# Side-chain swaps in an antibody Fv modelled against a fungal reductase

The target is a 3-oxoacyl-[acyl-carrier-protein] reductase from Ceratobasidiaceae, possibly just one domain of it.

Target sequence: MVRVAIVTGAAQGIGRAIALKLATDGADVAVNDIPQKQDVLLELVKQIEAMGRRSLAIPGNVTRENEVKSMVAKAVEAFGGLDIMVANAGIVEKATVLEGI

Starting Fv: VH: EVQLQESGPSLVKPSQTLSLTCSVTGDSIGRNAWSWIRKFPGNKLEYMGYIEYRGSTYYHPSLKSRISITRDTSKNQYYLQLNSVTTEDTATYYCASFRNYVWGAGTTVTVSS VL: DIVLTQSPATLSVTPGDSVSLSCRASQSVYKFLHWYQQKSHESPRLLIKYASQLLSGIPSRFSGSGSGTDFTLSINSVETEDFGMYFCQQSQDSPRTFGGGTKLEIK

Predicted complex (target, then binder):
Amino acid sequence: MVRVAIVTGAAQGIGRAIALKLATDGADVAVNDIPQKQDVLLELVKQIEAMGRRSLAIPGNVTRENEVKSMVAKAVEAFGGLDIMVANAGIVEKATVLEGI
Amino acid sequence: EVQLQESGPSLVKPSQTLSLTCSVTGDSIGRNAWSWIRKFPGNKLEYMGYIEYRGSTYYHPSLKSRISITRDTSKNQYYLQLNSVTTEDTATYYCASFRNYVWGAGTTVTVSS
Amino acid sequence: DIVLTQSPATLSVTPGDSVSLSCRASQSVYKFLHWYQQKSHESPRLLIKYASQLLSGIPSRFSGSGSGTDFTLSINSVETEDFGMYFCQQSQDSPRTFGGGTKLEIK
């Protein structure tokens, strides 16, 4: 069963590394950052797809609840579900994060 | 392959509740998101809402006060309930899957006295 | 709501012609724009997802382009089976919305 993850703040740094690690571990990964970083997100999507996983760039400002809800809806539309959501400030377990979404 | 089939009445009187069923085969409704869309006379399409894998729903704001989307995972079915219908709710109603992008054949519902 | 404006409303062509259908969004939808075909007495069929991704089983004469607010569906060398309605749909924001459609008909 393929797990589905969203990684916020994924354009660079720790978020980017987490997205790549999750893909290496066999997850399909949606990647989020602010709209200004869409081109960097699209590059990351290509890297994840080259690993044989599905990916989607979802620009958005995650400090706004309606944009977080929209991001979840987009991942569900693209992948059929969501198992893991990773905040750029750190890794949170599925049960801790997804119960708030 | 995923298949969706709408069922329900073709005629409903104004002020009544429209109830439709979508029967799904080839996929489990517990793992995807499932929507209702309608097409009015004149080819206007409206995305009514959806239910996702955790059972949470999203509804078009104009319909929020009178729409309900529910599911029964044991029957692999999900449902549309639209309360207090008027002639303006006359449309062809489709169920559709998010991930597979598959639509049902559609069912035409007329609201008339 | 994000308004999607499709033009032209009707496009009359001879089989073999190449055509382009326009969809313009009232605000940026990034790449979250999809194209559907609906033939008479059929349900809508998705052709293009995320602006430019052709679905499996859709003929390669169909292609999509654009980002932000301006999007194009192109059909290279129209075939008789292509006549029907074409709709764009955005999934950037709630509520999800459709364009008013373009009718592709035989000249």
């Amino acid at each position: 069963m393929v797990r589905v993850a969203i990684v916020t703040g994924a354009a660079q740094g720790i978020g980017r590394a987490i997205a790549l690690k999750l893909a290496t571990d066999g997850a399909d990964v949606a990647v989020n950052d602010i709209p200004q970083k869409q081109d960097v997100l699209l590059e990351l999507v290509k890297q994840i797809e080259a690993m044989g996983r599905r990916s989607l760039a979802i620009p958005g400002n995650v400090t706004r609840e309606n944009e977080v809800k929209s991001m979840v809806a987009k991942a569900v539309e693209a992948f059929g579900g969501l198992d893991i959501m990773v905040a750029n400030a750190g890794i949170v377990e599925k049960a801790t994060v997804l119960e708030g979404i | 392959e995923v298949q969706l089939q709408e069922s329900g009445p073709s005629l409903v009187k104004p002020s009544q509740t429209l109830s439709l069923t979508c029967s799904v085969t080839g996929d489990s409704i517990g793992r995807n998101a499932w929507s209702w869309i309608r097409k009015f006379p004149g080819n206007k399409l409206e995305y009514m809402g959806y239910i996702e894998y955790r059972g949470s729903t999203y509804y078009h704001p104009s319909l929020k006060s009178r729409i309900s989307i529910t599911r029964d995972t044991s029957k692999n079915q999900y449902y549309l309930q639209l309360n207090s219908v008027t002639t303006e709710d006359t449309a062809t109603y489709y169920c559709a899957s998010f991930r597979n992008y598959v639509w049902g054949a559609g069912t035409t519902v007329t609201v008339s006295s | 709501d994000i308004v999607l404006t499709q033009s032209p409303a009707t496009l009359s062509v001879t089989p073999g012609d190449s055509v382009s259908l326009s969809c313009r969004a009232s605000q940026s939808v990034y790449k979250f724009l999809h194209w559907y075909q609906q033939k008479s007495h059929e349900s809508p069929r998705l052709l293009i997802k995320y602006a430019s991704q052709l679905l499996s089983g859709i003929p390669s004469r169909f292609s999509g382009s654009g980002s932000g607010t301006d999007f194009t569906l192109s059909i290279n060398s129209v075939e008789t089976e292509d006549f029907g309605m074409y709709f764009c749909q955005q999934s950037q924001d709630s509520p999800r919305t459709f364009g008013g459609g373009t009718k592709l008909e035989i000249k």

The site centers on the helix S70–F79 and the following loop, G80–D83, flanked by the N-terminus and the stretch R54–I58. Antibody residues carry H: (heavy) or L: (light), target residues have no prefix, and numbering is sequential along each chain. All structures and outcomes are model predictions, unverified by experiment.

## 1. H:R99K and L:Y50S

H:R99 lies against F79 and G80, near the like-charged R54, while L:Y50 rests on L56. The change is predicted to hurt binding severely. The model cannot place the mutant reliably. Both replacements are smaller, so lost packing is a plausible cause.

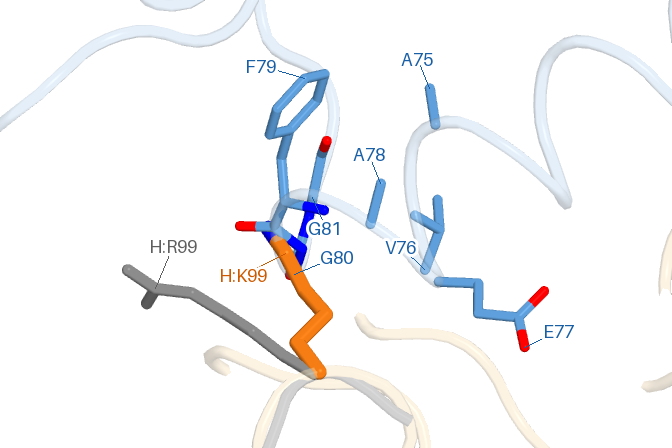
H:R99K near F79 and G80, with the old side chain gray, the new one orange and target residues blue. Dashes in these pictures mark polar contacts in a single prediction; only those that persist from model to model count as bonds in the text.

## 2. H:F98H and L:Y30F

H:F98 covers V76 and E77, and L:Y30 contacts P35 and P59. Relative to the running best, the pair seems to favor complex formation, and both swaps are carried forward.

H:H98 stays against E77 and hydrogen-bonds to its backbone, while L:F30 only grazes P59. Elsewhere, H:R31 gains a hydrogen bond to the V2 backbone, H:A33 meets G80 and H:Y50 meets E77. A polar ring may suit this helix end better than phenylalanine, although neither swap is tested alone.

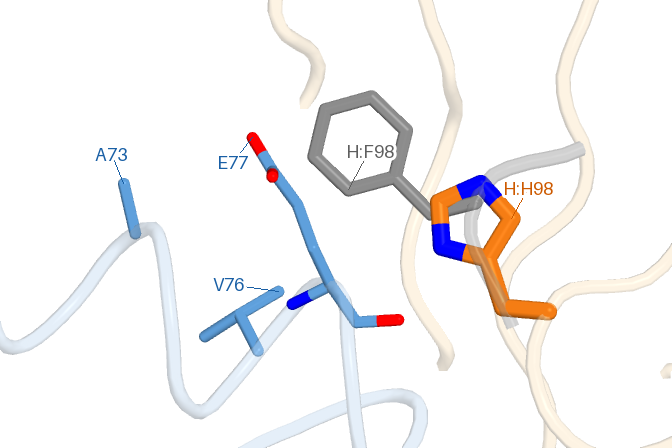
H:F98H beside A73, V76 and E77.

## 3. H:Y53R and L:R96Y

H:Y53 now lies along G80, G81 and D83, hydrogen-bonding to D83 and the loop backbone. L:R96 forms a salt bridge with E77. The predicted outcome for target engagement is essentially no change, and the running best stays.

H:R53 keeps the backbone bond to G80 and pairs with D83, but H:R31 loses its links to D83 and V2. L:Y96 only brushes A73 and E77. Gains and losses may roughly cancel.

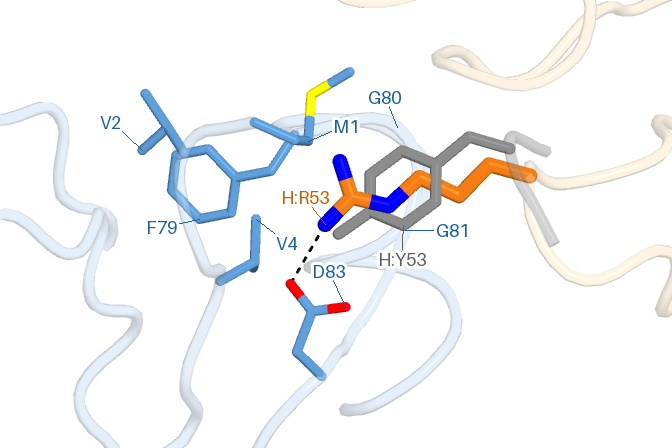
H:Y53R with M1, G80, G81 and D83.

## 4. L:F30W and L:Q92G

L:F30 grazes P59, and L:Q92 hydrogen-bonds to K74. The mutant's affinity is estimated to be far lower than that of the running best. No dependable complex emerges. Glycine has no side chain to offer K74, and tryptophan may be too large at the rim.

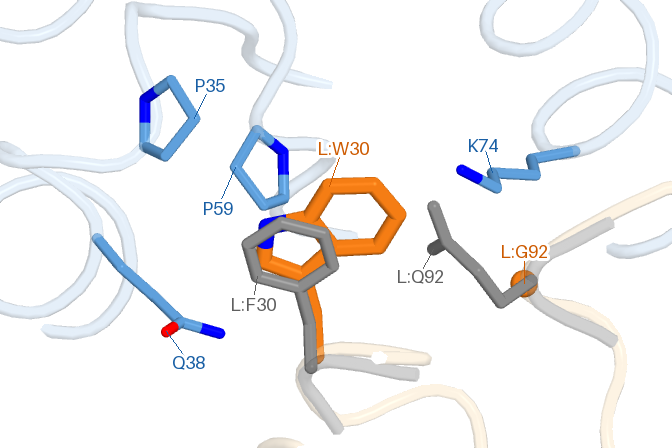
L:F30W and L:Q92G with P35, Q38, P59 and K74.

## 5. H:Y53N and L:Q92R

H:Y53 lines the G80–D83 loop, and L:Q92 bonds to K74. The pair is of interest because it sharply impairs predicted binding. The binding geometry becomes uncertain. Arginine would bring a positive charge up to K74, and asparagine would cover less of the loop.

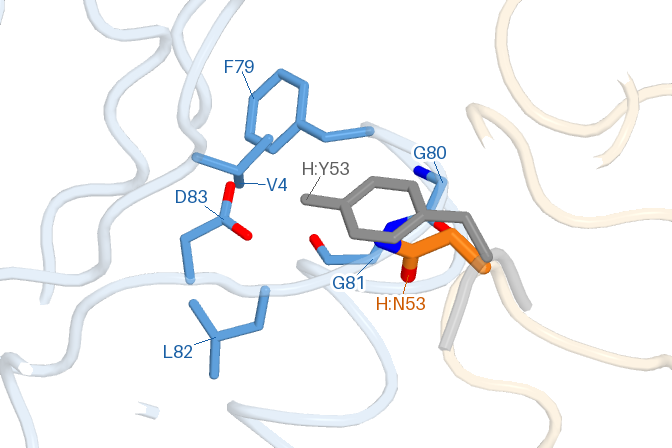
H:Y53N beside G80, G81, L82 and D83.

## 6. L:Y50W and L:R96F

L:Y50 contacts L56, and L:R96 pairs with E77. The change is expected to hurt binding badly, and the model finds no convincing arrangement. Because mutant 3 tolerates losing the L:R96 salt bridge, a poor fit of tryptophan against L56 is the likelier, though unproven, cause.

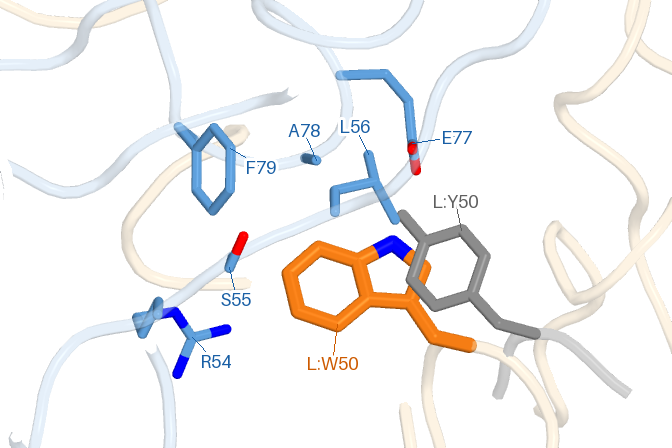
L:Y50W near R54, S55 and L56.

## 7. L:F32W and L:Q92D

L:F32 sits against L56, I58 and K74, while L:Q92 hydrogen-bonds to that lysine. In the model these swaps favor complex formation, and the mutant becomes the running best.

L:W32 keeps the same neighbors with a larger ring, and L:D92 forms a salt bridge with K74. Broader nonpolar cover and complementary charge could both contribute.

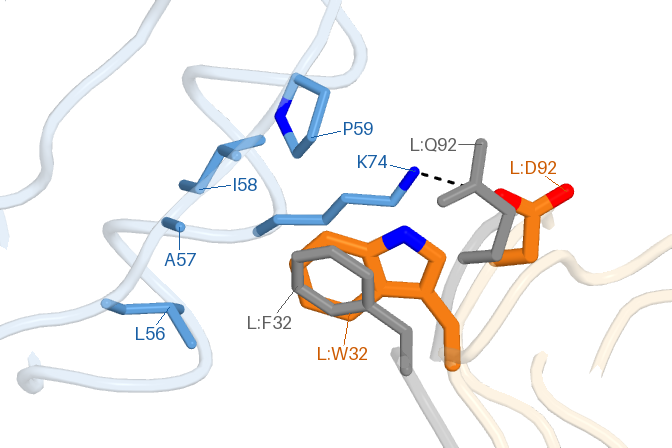
L:F32W and L:Q92D with L56, I58 and K74.

## 8. L:K31Q and L:S91Y

L:K31 makes marginal contact with Q38, as L:S91 does with K74 and E77. The computed outcome for engagement is a loss.

L:Q31 skims Q38, A57 and P59, L:Y91 presses on E77, and L:D92 adds a backbone hydrogen bond to K74. These added contacts do not explain the decline.

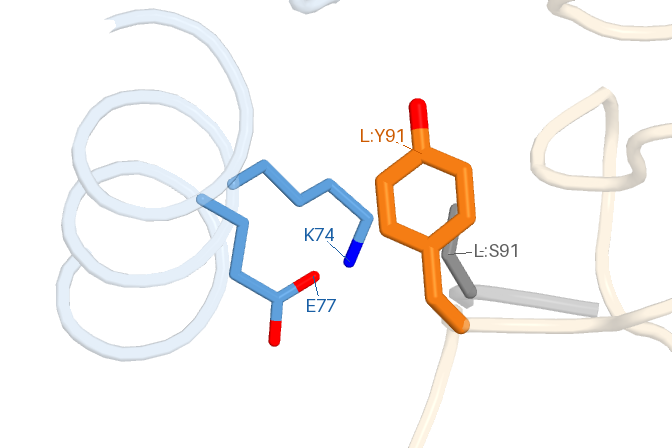
L:S91Y beside K74 and E77.

## 9. H:Y53N and H:R54A

H:Y53 contacts V4, G80, G81 and D83. H:R54 pairs with D83 and hydrogen-bonds to the L82 backbone. The mutant's affinity is estimated to be lower than that of the running best.

H:N53 retains only the backbone bond to G80, and H:A54 makes no lasting contact. The weakened hold on the loop probably accounts for the drop.

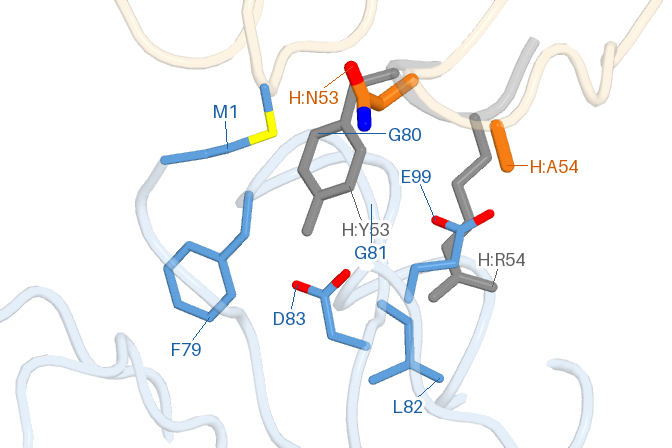
H:Y53N and H:R54A along G80, G81, L82 and D83.

## 10. H:H98K and L:Y50L

H:H98 rests on E77 and bonds to its backbone, while L:Y50 covers L56. This pair greatly impairs modelled binding, leaving no trustworthy placement. Lysine complements E77 in charge, but flat rings may fit both positions better than aliphatic chains.

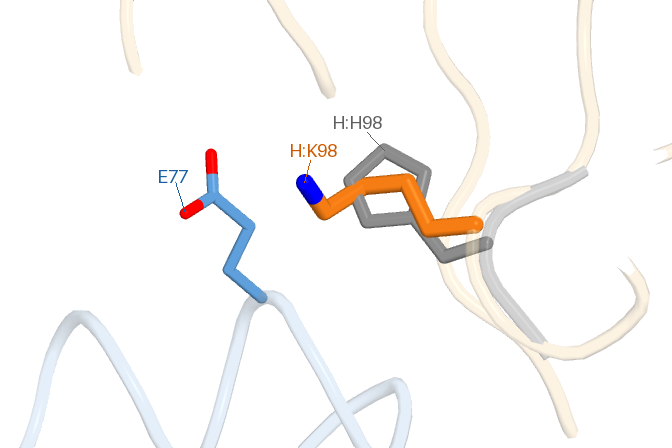
H:H98K next to E77.

## 11. H:A33L and H:Y50F

H:A33 sits against G80, and H:Y50 against V76 and E77. The change is predicted to hurt binding heavily. The complex is too uncertain to interpret, but leucine may crowd G80, and the lost tyrosine hydroxyl could also matter.

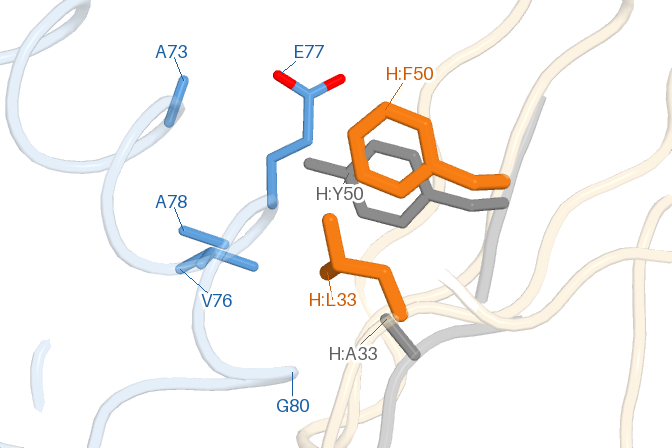
H:A33L and H:Y50F with V76, E77 and G80.

## 12. H:N32L and L:D92Q

H:N32 lightly touches G80, and L:D92 pairs with K74. Relative to the running best, the swaps seem to disfavor complex formation strongly. No reliable pose results. Glutamine gives up the salt bridge, but earlier designs accommodate it, so leucine may share responsibility.

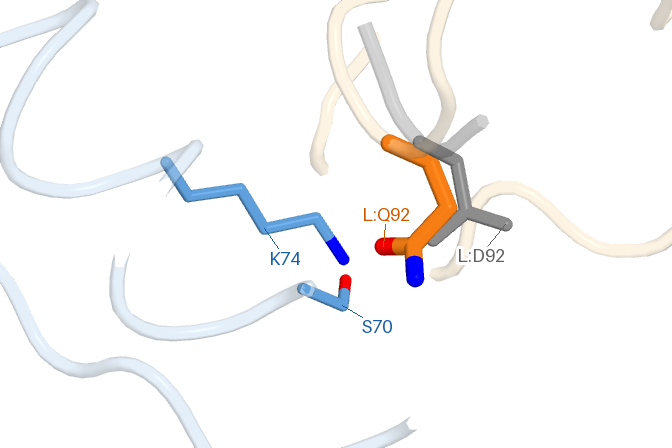
L:D92Q near S70 and K74.

## 13. H:R31Y and L:D92Q

H:R31 contacts M1, bonds to the V2 backbone and pairs with D83, while L:D92 pairs with K74. The predicted outcome for engagement is a large loss. The model settles on no clear complex, perhaps because charge pairing disappears on both sides of the site.

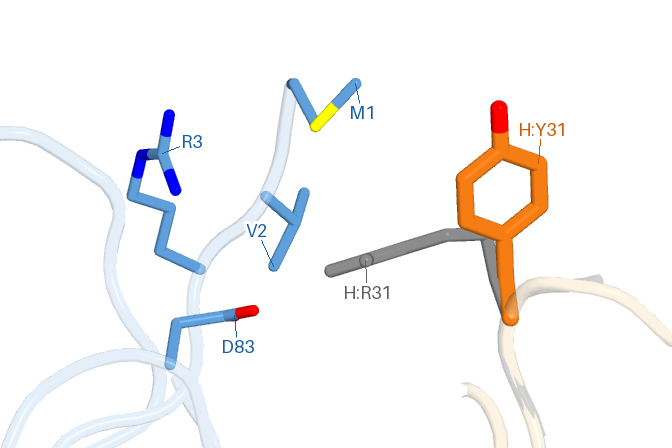
H:R31Y with M1, V2 and D83.

## 14. H:A33W and H:Y50R

H:A33 contacts G80, and H:Y50 lies over V76 and E77. Estimated affinity is far below that of the running best, and the mutant's position is unresolved. As in mutant 11, added bulk facing G80 is a suspect, but H:Y50 changes both times too.

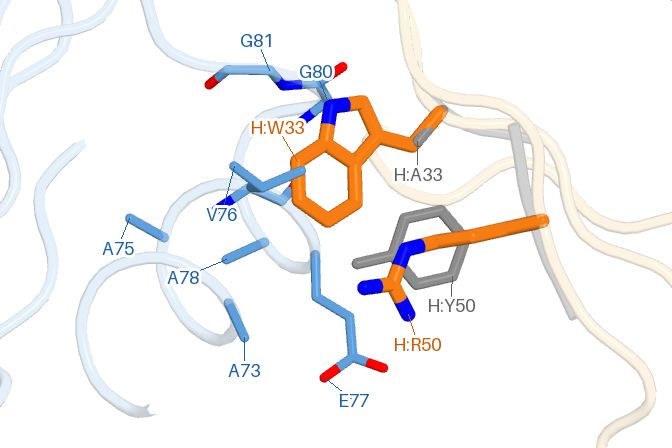
H:A33W and H:Y50R with V76, E77 and G80.

## 15. H:R54N and H:H98F

H:R54 engages D83 and the L82 backbone, and H:H98 bonds to the E77 backbone. The pair markedly impairs predicted binding, with no credible docking. Asparagine cannot form the salt bridge, nor phenylalanine the hydrogen bond, and these losses may compound.

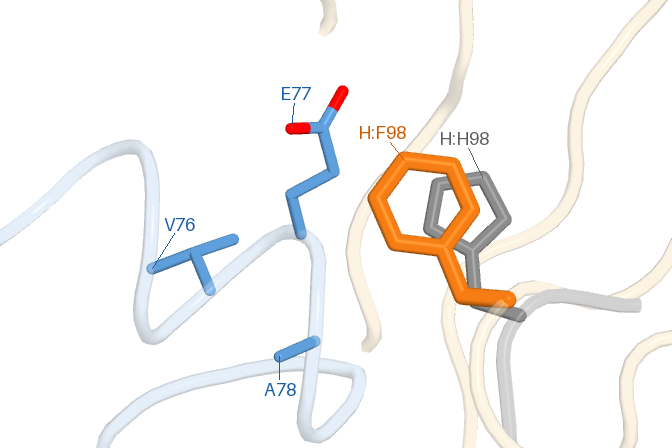
H:H98F beside V76, E77 and A78.

## 16. H:E52L and L:Y50Q

H:E52 lies against V76, and L:Y50 against L56. The change is computed to hurt binding severely, and the pose is again unreliable. Leucine ought to suit V76 chemically, so suspicion falls on removing the tyrosine from L56.

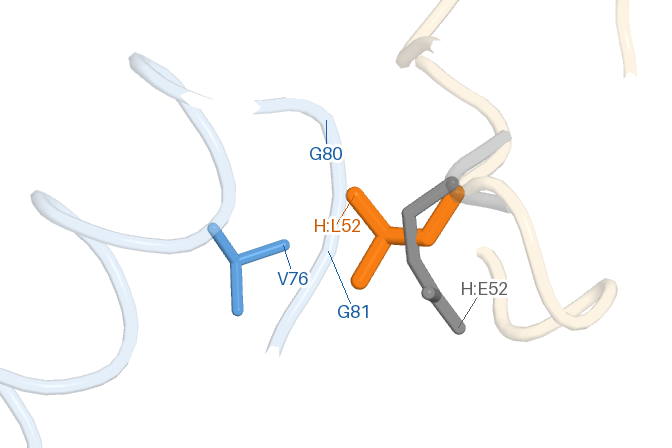
H:E52L near V76, G80 and G81.

## The resulting design

The overall best is mutant 7, carrying H:F98H, L:Y30F, L:F32W and L:Q92D. It is predicted to bind far better than the starting Fv, with a confidently modelled interface.

Final Fv: VH: EVQLQESGPSLVKPSQTLSLTCSVTGDSIGRNAWSWIRKFPGNKLEYMGYIEYRGSTYYHPSLKSRISITRDTSKNQYYLQLNSVTTEDTATYYCASHRNYVWGAGTTVTVSS VL: DIVLTQSPATLSVTPGDSVSLSCRASQSVFKWLHWYQQKSHESPRLLIKYASQLLSGIPSRFSGSGSGTDFTLSINSVETEDFGMYFCQQSDDSPRTFGGGTKLEIK

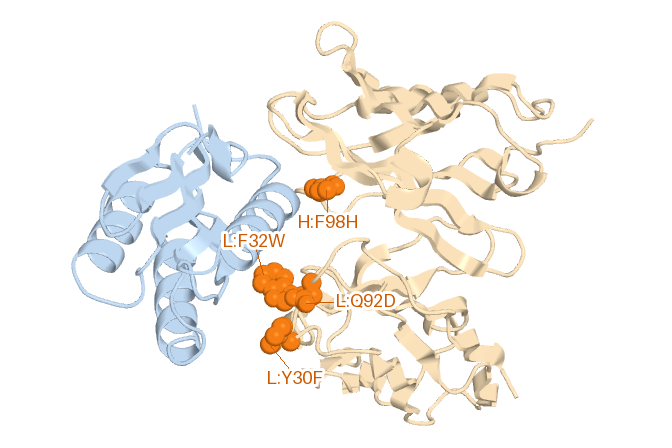
The final complex, with the target pale blue, the binder pale orange and side chains that differ from the start as orange spheres.

## What this target favors

Because all swaps come in pairs, preferences at single positions are inferences. On the light chain, the predictions favor aromatic cover for L56 and I58, supplied by L:W32 and L:Y50, and an acid at L:92 facing K74. L:R96 pairs with E77 but appears more replaceable.

On the heavy chain, they favor a hydrogen-bonding ring at H:98 against E77, tyrosine at H:50 over V76 and E77, and a small residue at H:33 opposite G80. The G80–D83 loop suits a large side chain at H:53, with H:R31 and H:R54 pairing with D83. H:R99, which finally contacts F79 and pairs with D28, is best retained.

The predictions argue against replacing L:Y50, adding bulk opposite G80, placing glycine or a positive charge at L:92, and removing the arginines around D83.